Interviewer: The binder covers a stretch of β-sheet and nearby loops on a DUF2118 domain-containing protein from Archaeoglobus.

The target sequence is MQMRELDFRTIKEEWVHVHLEDGTVIRFKSVLTRVFDTGQRDPIGEVIYRIDSQNVVVARAPDELKGQPSEFIPPIHEIAKKKRPTAVKIRAIVGDEWNEYELEDGSRIRIKTVITKVLRLDGYFDAYGNPIYVIQSQMVVAT

The starting minibinder is HNLTFAEKIENVKKTALRLLDKGELKAAVNFLFQAGAHYASQGDYDVADRILKYWKKLNLVEKRAEGVPEEEVMKKAHAVVRGMQ

A model of the two together, with the target as the first chain:
Amino acid sequence: MQMRELDFRTIKEEWVHVHLEDGTVIRFKSVLTRVFDTGQRDPIGEVIYRIDSQNVVVARAPDELKGQPSEFIPPIHEIAKKKRPTAVKIRAIVGDEWNEYELEDGSRIRIKTVITKVLRLDGYFDAYGNPIYVIQSQMVVAT
Amino acid sequence: HNLTFAEKIENVKKTALRLLDKGELKAAVNFLFQAGAHYASQGDYDVADRILKYWKKLNLVEKRAEGVPEEEVMKKAHAVVRGMQ
Repeated sequence: MQMRELDFRTIKEEWVHVHLEDGTVIRFKSVLTRVFDTGQRDPIGEVIYRIDSQNVVVARAPDELKGQPSEFIPPIHEIAKKKRPTAVKIRAIVGDEWNEYELEDGSRIRIKTVITKVLRLDGYFDAYGNPIYVIQSQMVVAT
Repeated sequence: HNLTFAEKIENVKKTALRLLDKGELKAAVNFLFQAGAHYASQGDYDVADRILKYWKKLNLVEKRAEGVPEEEVMKKAHAVVRGMQ
């Protein structure tokens, strides 16, 4: 079964600001990269798509959480293994989380990346001095 | 038009071209993504969005490279980056 890749046009794809309870703001954008018609149809005959996307995730921590940029940052799973990550609650999400695209087959699709959990890893800092954050999310596709 | 915007784009373009001239397509793709993230970290979303637009195009060239002669892939990659403005 050969999937067919579709061209698309971006109607809406905005930056979203995720305010965390620790005072950090995550600047987030979900970027659609590829779309495929799977050749499968749902029970009412609508196309089932495969969606490939990439998230842009940039943390802006308050000064009290910043530290010296690390010369080496181990793989995330190794950091988490040595010290339990801190779950950080989402205080607010500002911006329109729904992206919208027009596909070459004439369809319009809306995609929301729902952030379900945010973890802060201790002991390492990125090039900007921010802690390392890990985001867990799910994609919701609507037509 | 803001010359500061244009200078930022030109600097990113120059670096991406240098990587492509060395044959380093994957590095150029990663560089554009990281440059976009950098400007987003500065709150310069107009620049970030412009860079990410070309990152998407270059990323697609790289992802579709399987079964394509390397010379053709690199020509397409150069065309994407040379079009940055």

What does that surface offer?

Designer: The target presents nonpolar patches at Trp15, Val31 and Val56, among charged residues such as Glu13, Arg27, Lys29 and Arg34. The binder's second and third helices lie across them. All structures and effects here are computed, with no experimental confirmation.

Interviewer: The binder's Trp55 rests against the target's Val31, Thr33 and Gln54. Would glutamine in its place tighten or loosen the grip?

Designer: Loosen it, the predictions say. Glutamine hydrogen-bonds to Gln54, but that probably cannot repay the loss of a broad ring covering the sheet.

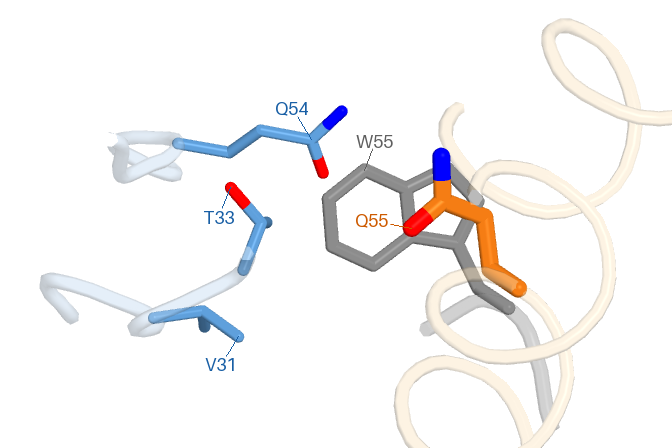
Glutamine in place of Trp55 near Val31, Thr33 and Gln54, with old side chains gray, new ones orange and target residues blue. These views use one predicted model apiece and draw its polar contacts as dashes; the discussion ignores those that don't recur across predictions.

Interviewer: How is binding affected by tyrosine in place of that same Trp55, with alanine in place of Gly83, which has no steady target contact?

Designer: Predicted favourability goes up greatly, and this becomes the parent sequence. Tyr55 only grazes the target's Thr33 and Gln54, and Ala83 makes no lasting contact, so contacts don't explain the gain. Alanine may steady the fourth helix, but neither mutation can be credited alone.

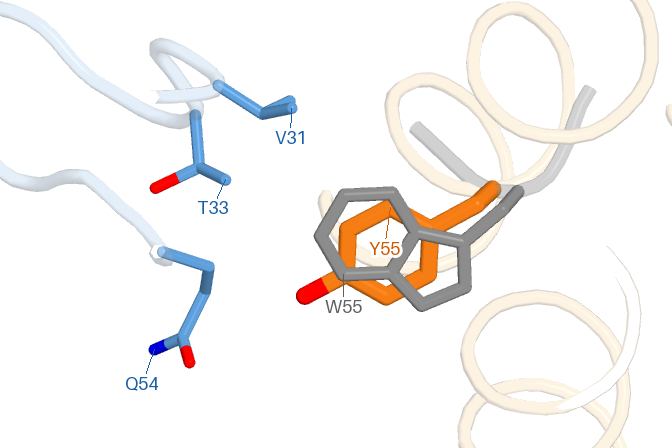
Tyrosine in place of Trp55, beside the target's Val31, Thr33 and Gln54.

Interviewer: The binder's Ser41 makes backbone hydrogen bonds to the target's Arg27 and Arg60, while its Asp49 bonds to Trp15 and pairs with Lys29. Are glutamate in place of Ser41 and tryptophan in place of Asp49 bad news?

Designer: Yes, very bad news for predicted binding, with no reliable placement of the binder. Tryptophan cannot form the salt bridge, and either larger side chain may crowd the interface.

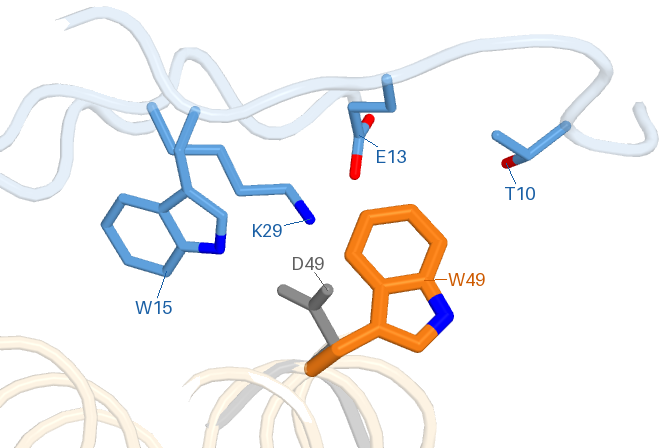
Tryptophan in place of Asp49, overlaid on the parent's pose near the target's Thr10, Glu13, Trp15 and Lys29.

Interviewer: The binder's Arg64 forms salt bridges with the target's Glu5 and Asp7, but sits near its Arg34. Does binding survive aspartate in place of Arg64 intact?

Designer: No, it is predicted to weaken sharply. Aspartate pairs with Arg34 but faces the like charge of Glu5. The acidic loop apparently matters more than relieving repulsion from Arg34.

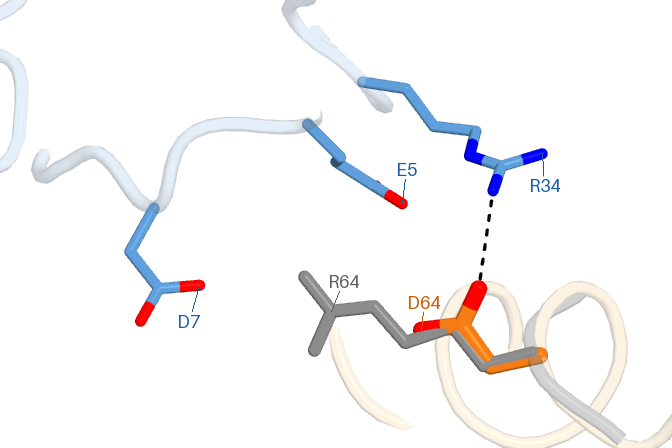
Aspartate in place of Arg64, with the target's Glu5, Asp7 and Arg34.

Interviewer: The binder's Ala40 nestles against the target's Trp15 and bonds through its backbone to Arg27. Its Lys56 meets the target's Thr10, Glu13 and Val31. Should I prioritize isoleucine in place of Ala40 with threonine in place of Lys56?

Designer: No, predicted binding falls steeply, and the pose becomes uncertain. Isoleucine may be too bulky, while threonine lacks the reach and charge to pair with Glu13.

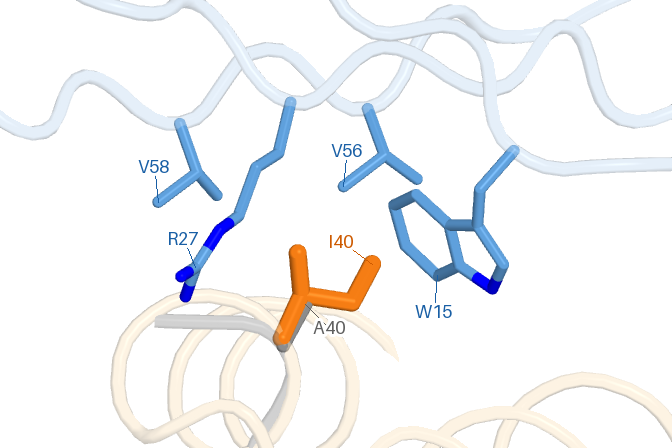
Isoleucine in place of Ala40, overlaid on the parent's pose near the target's Trp15, Arg27, Val56 and Val58.

Interviewer: The binder's Leu60 leans on the target's Arg34. Would a variant with lysine in its place bind weaker or stronger?

Designer: Probably neither; the predictions are roughly equal, so the parent sequence stays. Lysine gains a salt bridge to the target's Asp7, which may just offset the lost packing.

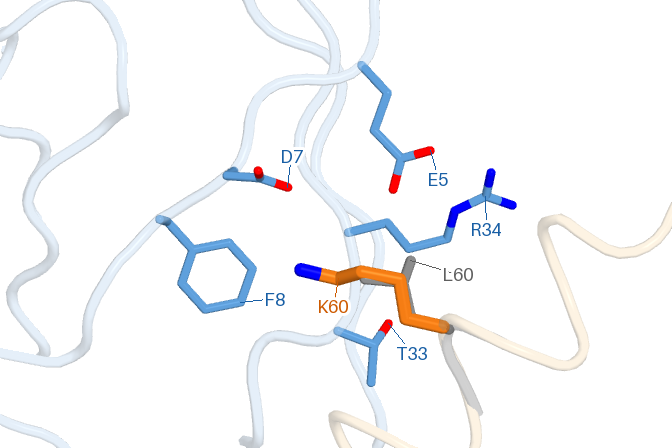
Lysine in place of Leu60, among the target's Glu5, Asp7, Phe8, Thr33 and Arg34.

Interviewer: The binder's Asp49 engages the target's Trp15 and Lys29, and its Leu52 touches Trp15 and Val56. Would glutamine in place of Asp49 and glutamate in place of Leu52 tighten or loosen the grip?

Designer: Loosen it greatly in the predictions, leaving no trustworthy pose. Removing a salt bridge and pushing charge into a nonpolar patch could each be responsible.

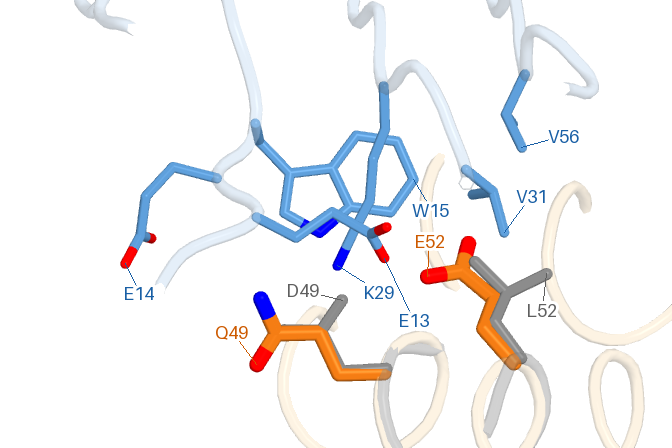
Glutamine in place of Asp49 and glutamate in place of Leu52, overlaid on the parent's pose near the target's Trp15, Lys29 and Val56.

Interviewer: The binder's Ala37 just brushes the target's Val56 and Val58. What does proline in its place do to the favourability of binding?

Designer: The computed favourability goes down. Proline sits closer against Val56, but the binder's His38 loses its packing with the target's Tyr128. Proline lacks a backbone amide hydrogen and probably distorts the second helix.

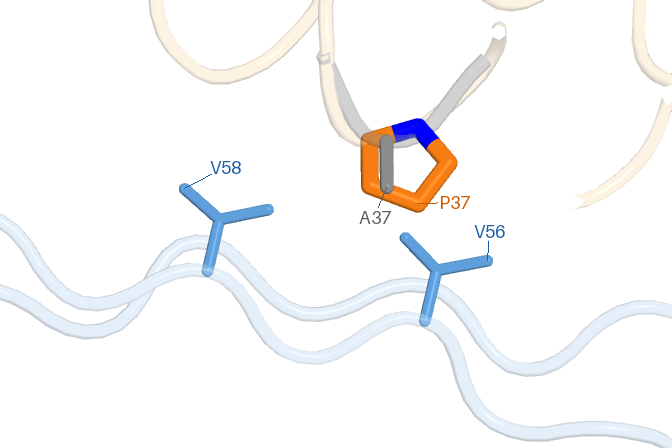
Proline in place of Ala37, beside the target's Val56 and Val58.

Interviewer: The binder's Tyr55 skims the target's Thr33 and Gln54, and its Lys56 reaches Thr10, Glu13 and Val31. Are aspartate in place of Tyr55 and isoleucine in place of Lys56 bad news?

Designer: Yes, predicted binding is far weaker, with no dependable pose. The ring and the positive charge disappear together, and acid near the target's Glu13 may be unwelcome without lysine to balance it.

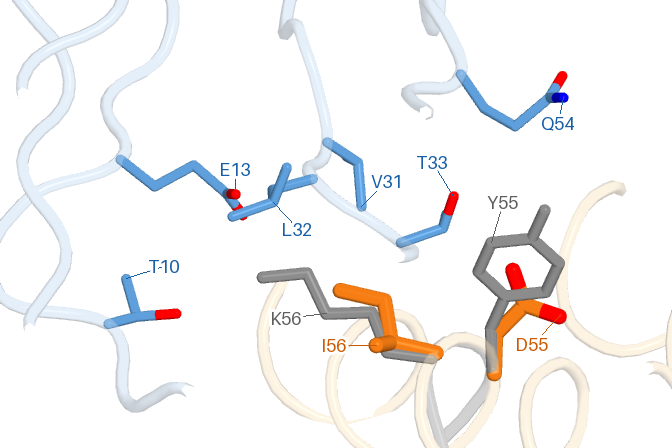
Aspartate in place of Tyr55 and isoleucine in place of Lys56, overlaid on the parent's pose near the target's Glu13, Val31, Thr33 and Gln54.

Interviewer: The binder's Gln42 lightly touches the target's Arg27 and Tyr128. Does binding survive leucine in place of Gln42, with asparagine in place of Tyr55, by Thr33 and Gln54?

Designer: No, modelled binding weakens greatly. Leucine only brushes Arg27, and asparagine Gln54. Salt bridges from the binder's Lys56 to Glu13 and Arg64 to Asp7 vanish. Losing the ring may shift the third helix, though leucine could contribute.

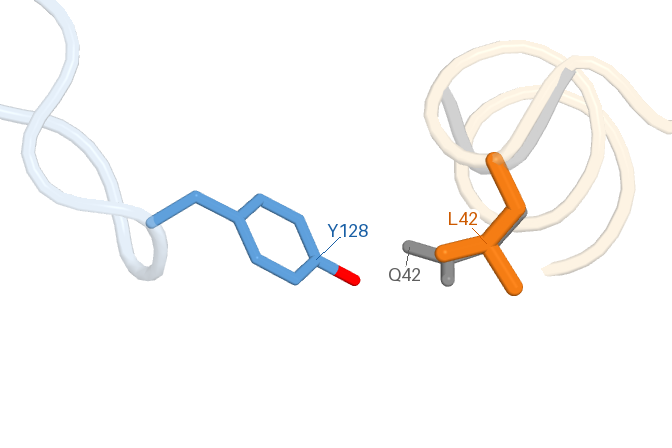
Leucine in place of Gln42, near the target's Tyr128.

Interviewer: The binder's Ala37 lies by the target's Val56 and Val58, and its Ala40 against Trp15. Should I prioritize serine in place of Ala37 with isoleucine in place of Ala40?

Designer: No, expected binding drops steeply, and no convincing pose emerges. Both variants carrying Ile40 fare this way, suggesting little room beside Trp15, although neither isolates it.

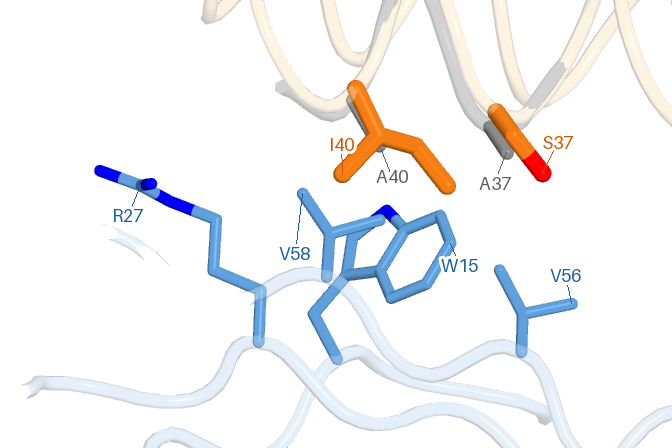
Serine in place of Ala37 and isoleucine in place of Ala40, with the target's Trp15, Arg27, Val56 and Val58.

Interviewer: Neither Val12 nor Lys53 of the binder steadily touches the target. Would threonine in place of Val12 and glutamate in place of Lys53 make binding weaker or stronger?

Designer: Stronger, most likely, by the predictions, and both enter the parent sequence. Thr12 still makes no steady contact, and Glu53 approaches the like charge of the target's Glu13, so the contacts offer no explanation.

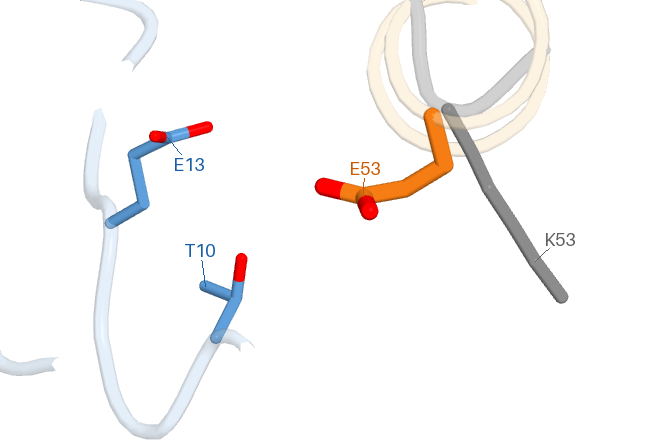
Glutamate in place of Lys53, near the target's Thr10 and Glu13.

Interviewer: The binder's Leu60 touches the target's Arg34, and its Arg64 pairs with Glu5 and Asp7. Would tryptophan in place of Leu60 and lysine in place of Arg64 tighten or loosen the grip?

Designer: The predicted grip loosens. Tryptophan spreads over the target's Glu5, Leu6 and Asp7, while lysine pairs only with Glu5. The added bulk may not compensate for arginine's broader charged tip.

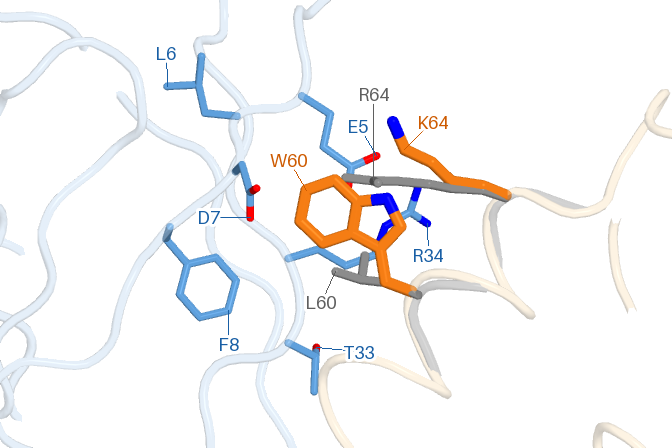
Tryptophan in place of Leu60 and lysine in place of Arg64, with the target's Glu5, Leu6, Asp7 and Arg34.

Interviewer: The binder's Lys63 lies against the target's Arg34. How does alanine in its place affect favourability?

Designer: It goes up in the predictions, and Ala63 joins the parent sequence. Alanine still touches Arg34, without bringing a positive charge to it. That may let the helix settle: the binder's Leu52 now meets the target's Lys29, Glu53 bonds to Thr10, and Tyr55 reaches Val31, although Leu60 eases off Arg34.

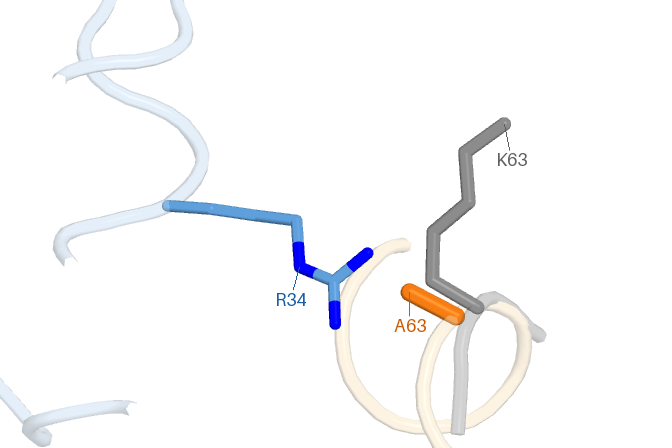
Alanine in place of Lys63, beside the target's Arg34.

Interviewer: The binder's Tyr45 lies against the target's Trp15, His17 and Arg27, hydrogen-bonding to the latter pair, and its Glu53 bonds to Thr10. Are glutamate in place of Tyr45 and tyrosine in place of Glu53 bad news?

Designer: Yes, predicted binding suffers badly. Glu45 still touches Trp15, bonds to His17 and gains a salt bridge with Arg27, but the binder's Ser41 loses its backbone bond to Arg27. Tyr53 finds no steady partner. Charge seems a poor substitute for the ring, though the mutations aren't separated.

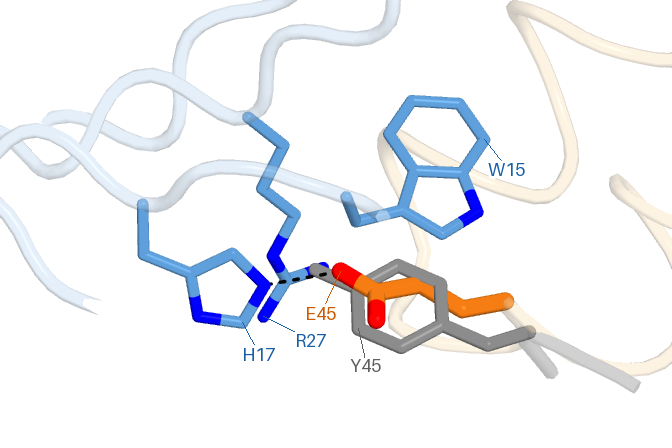
Glutamate in place of Tyr45, with the target's Trp15, His17 and Arg27.

Interviewer: The binder's Leu60 now grazes the target's Glu5, Thr33 and Arg34, and its Ala63 touches Arg34. Does binding survive phenylalanine in place of Leu60 and leucine in place of Ala63 intact?

Designer: No, it is expected to weaken. Phenylalanine rests on Glu5 and leucine on Arg34. Extra nonpolar bulk probably suits this charged edge poorly.

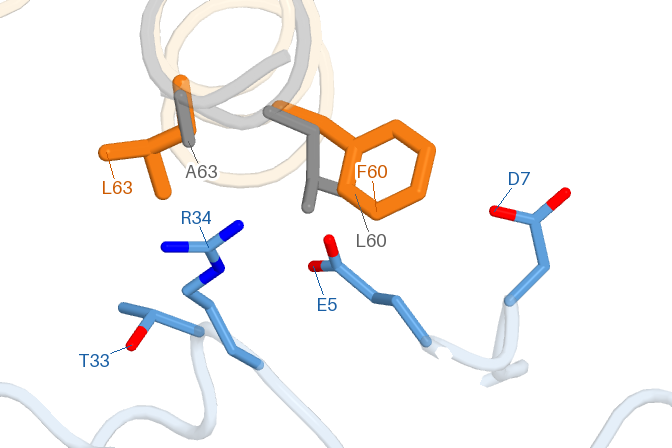
Phenylalanine in place of Leu60 and leucine in place of Ala63, near the target's Glu5, Asp7, Thr33 and Arg34.

Interviewer: Which design comes out best?

Designer: The one carrying Thr12, Glu53, Tyr55, Ala63 and Ala83. It has a confidently modelled interface and far better predicted binding than the start.

Its sequence is HNLTFAEKIENTKKTALRLLDKGELKAAVNFLFQAGAHYASQGDYDVADRILEYYKKLNLVEARAEGVPEEEVMKKAHAVVRAMQ

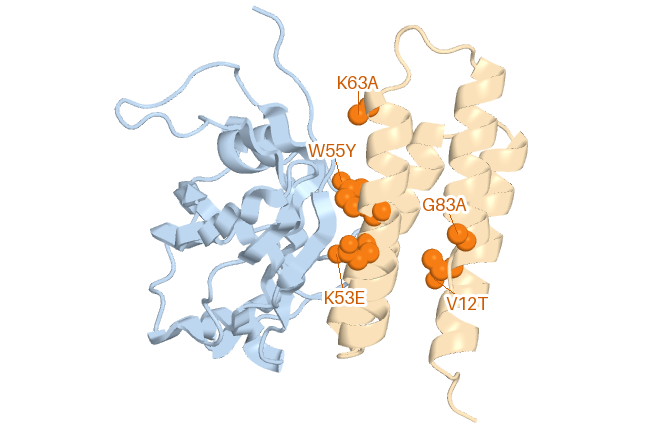
The final complex, with the target pale blue, the binder pale orange and side chains differing from the start as orange spheres.

Interviewer: What does this target want from a binder?

Designer: Around the target's Trp15, the predictions favor a small Ala40 and Ser41 with backbones bonded to Arg27, an aromatic Tyr45, an acidic Asp49 facing Lys29, and a nonpolar Leu52. Further along, they favor the binder's Tyr55 over Val31 and Thr33, and Lys56 reaching Glu13. Much of this rests on paired mutations. Single mutations support Arg64 facing the target's Glu5 and Asp7, and a small, neutral residue at binder position 63 beside Arg34.

On the binder, the predictions argue against proline at 37, small polar residues at 55, acid at 64, and probably extra bulk at 40 or large rings at 60. A new salt bridge or hydrogen bond does not guarantee a gain when it costs existing packing or charge pairing.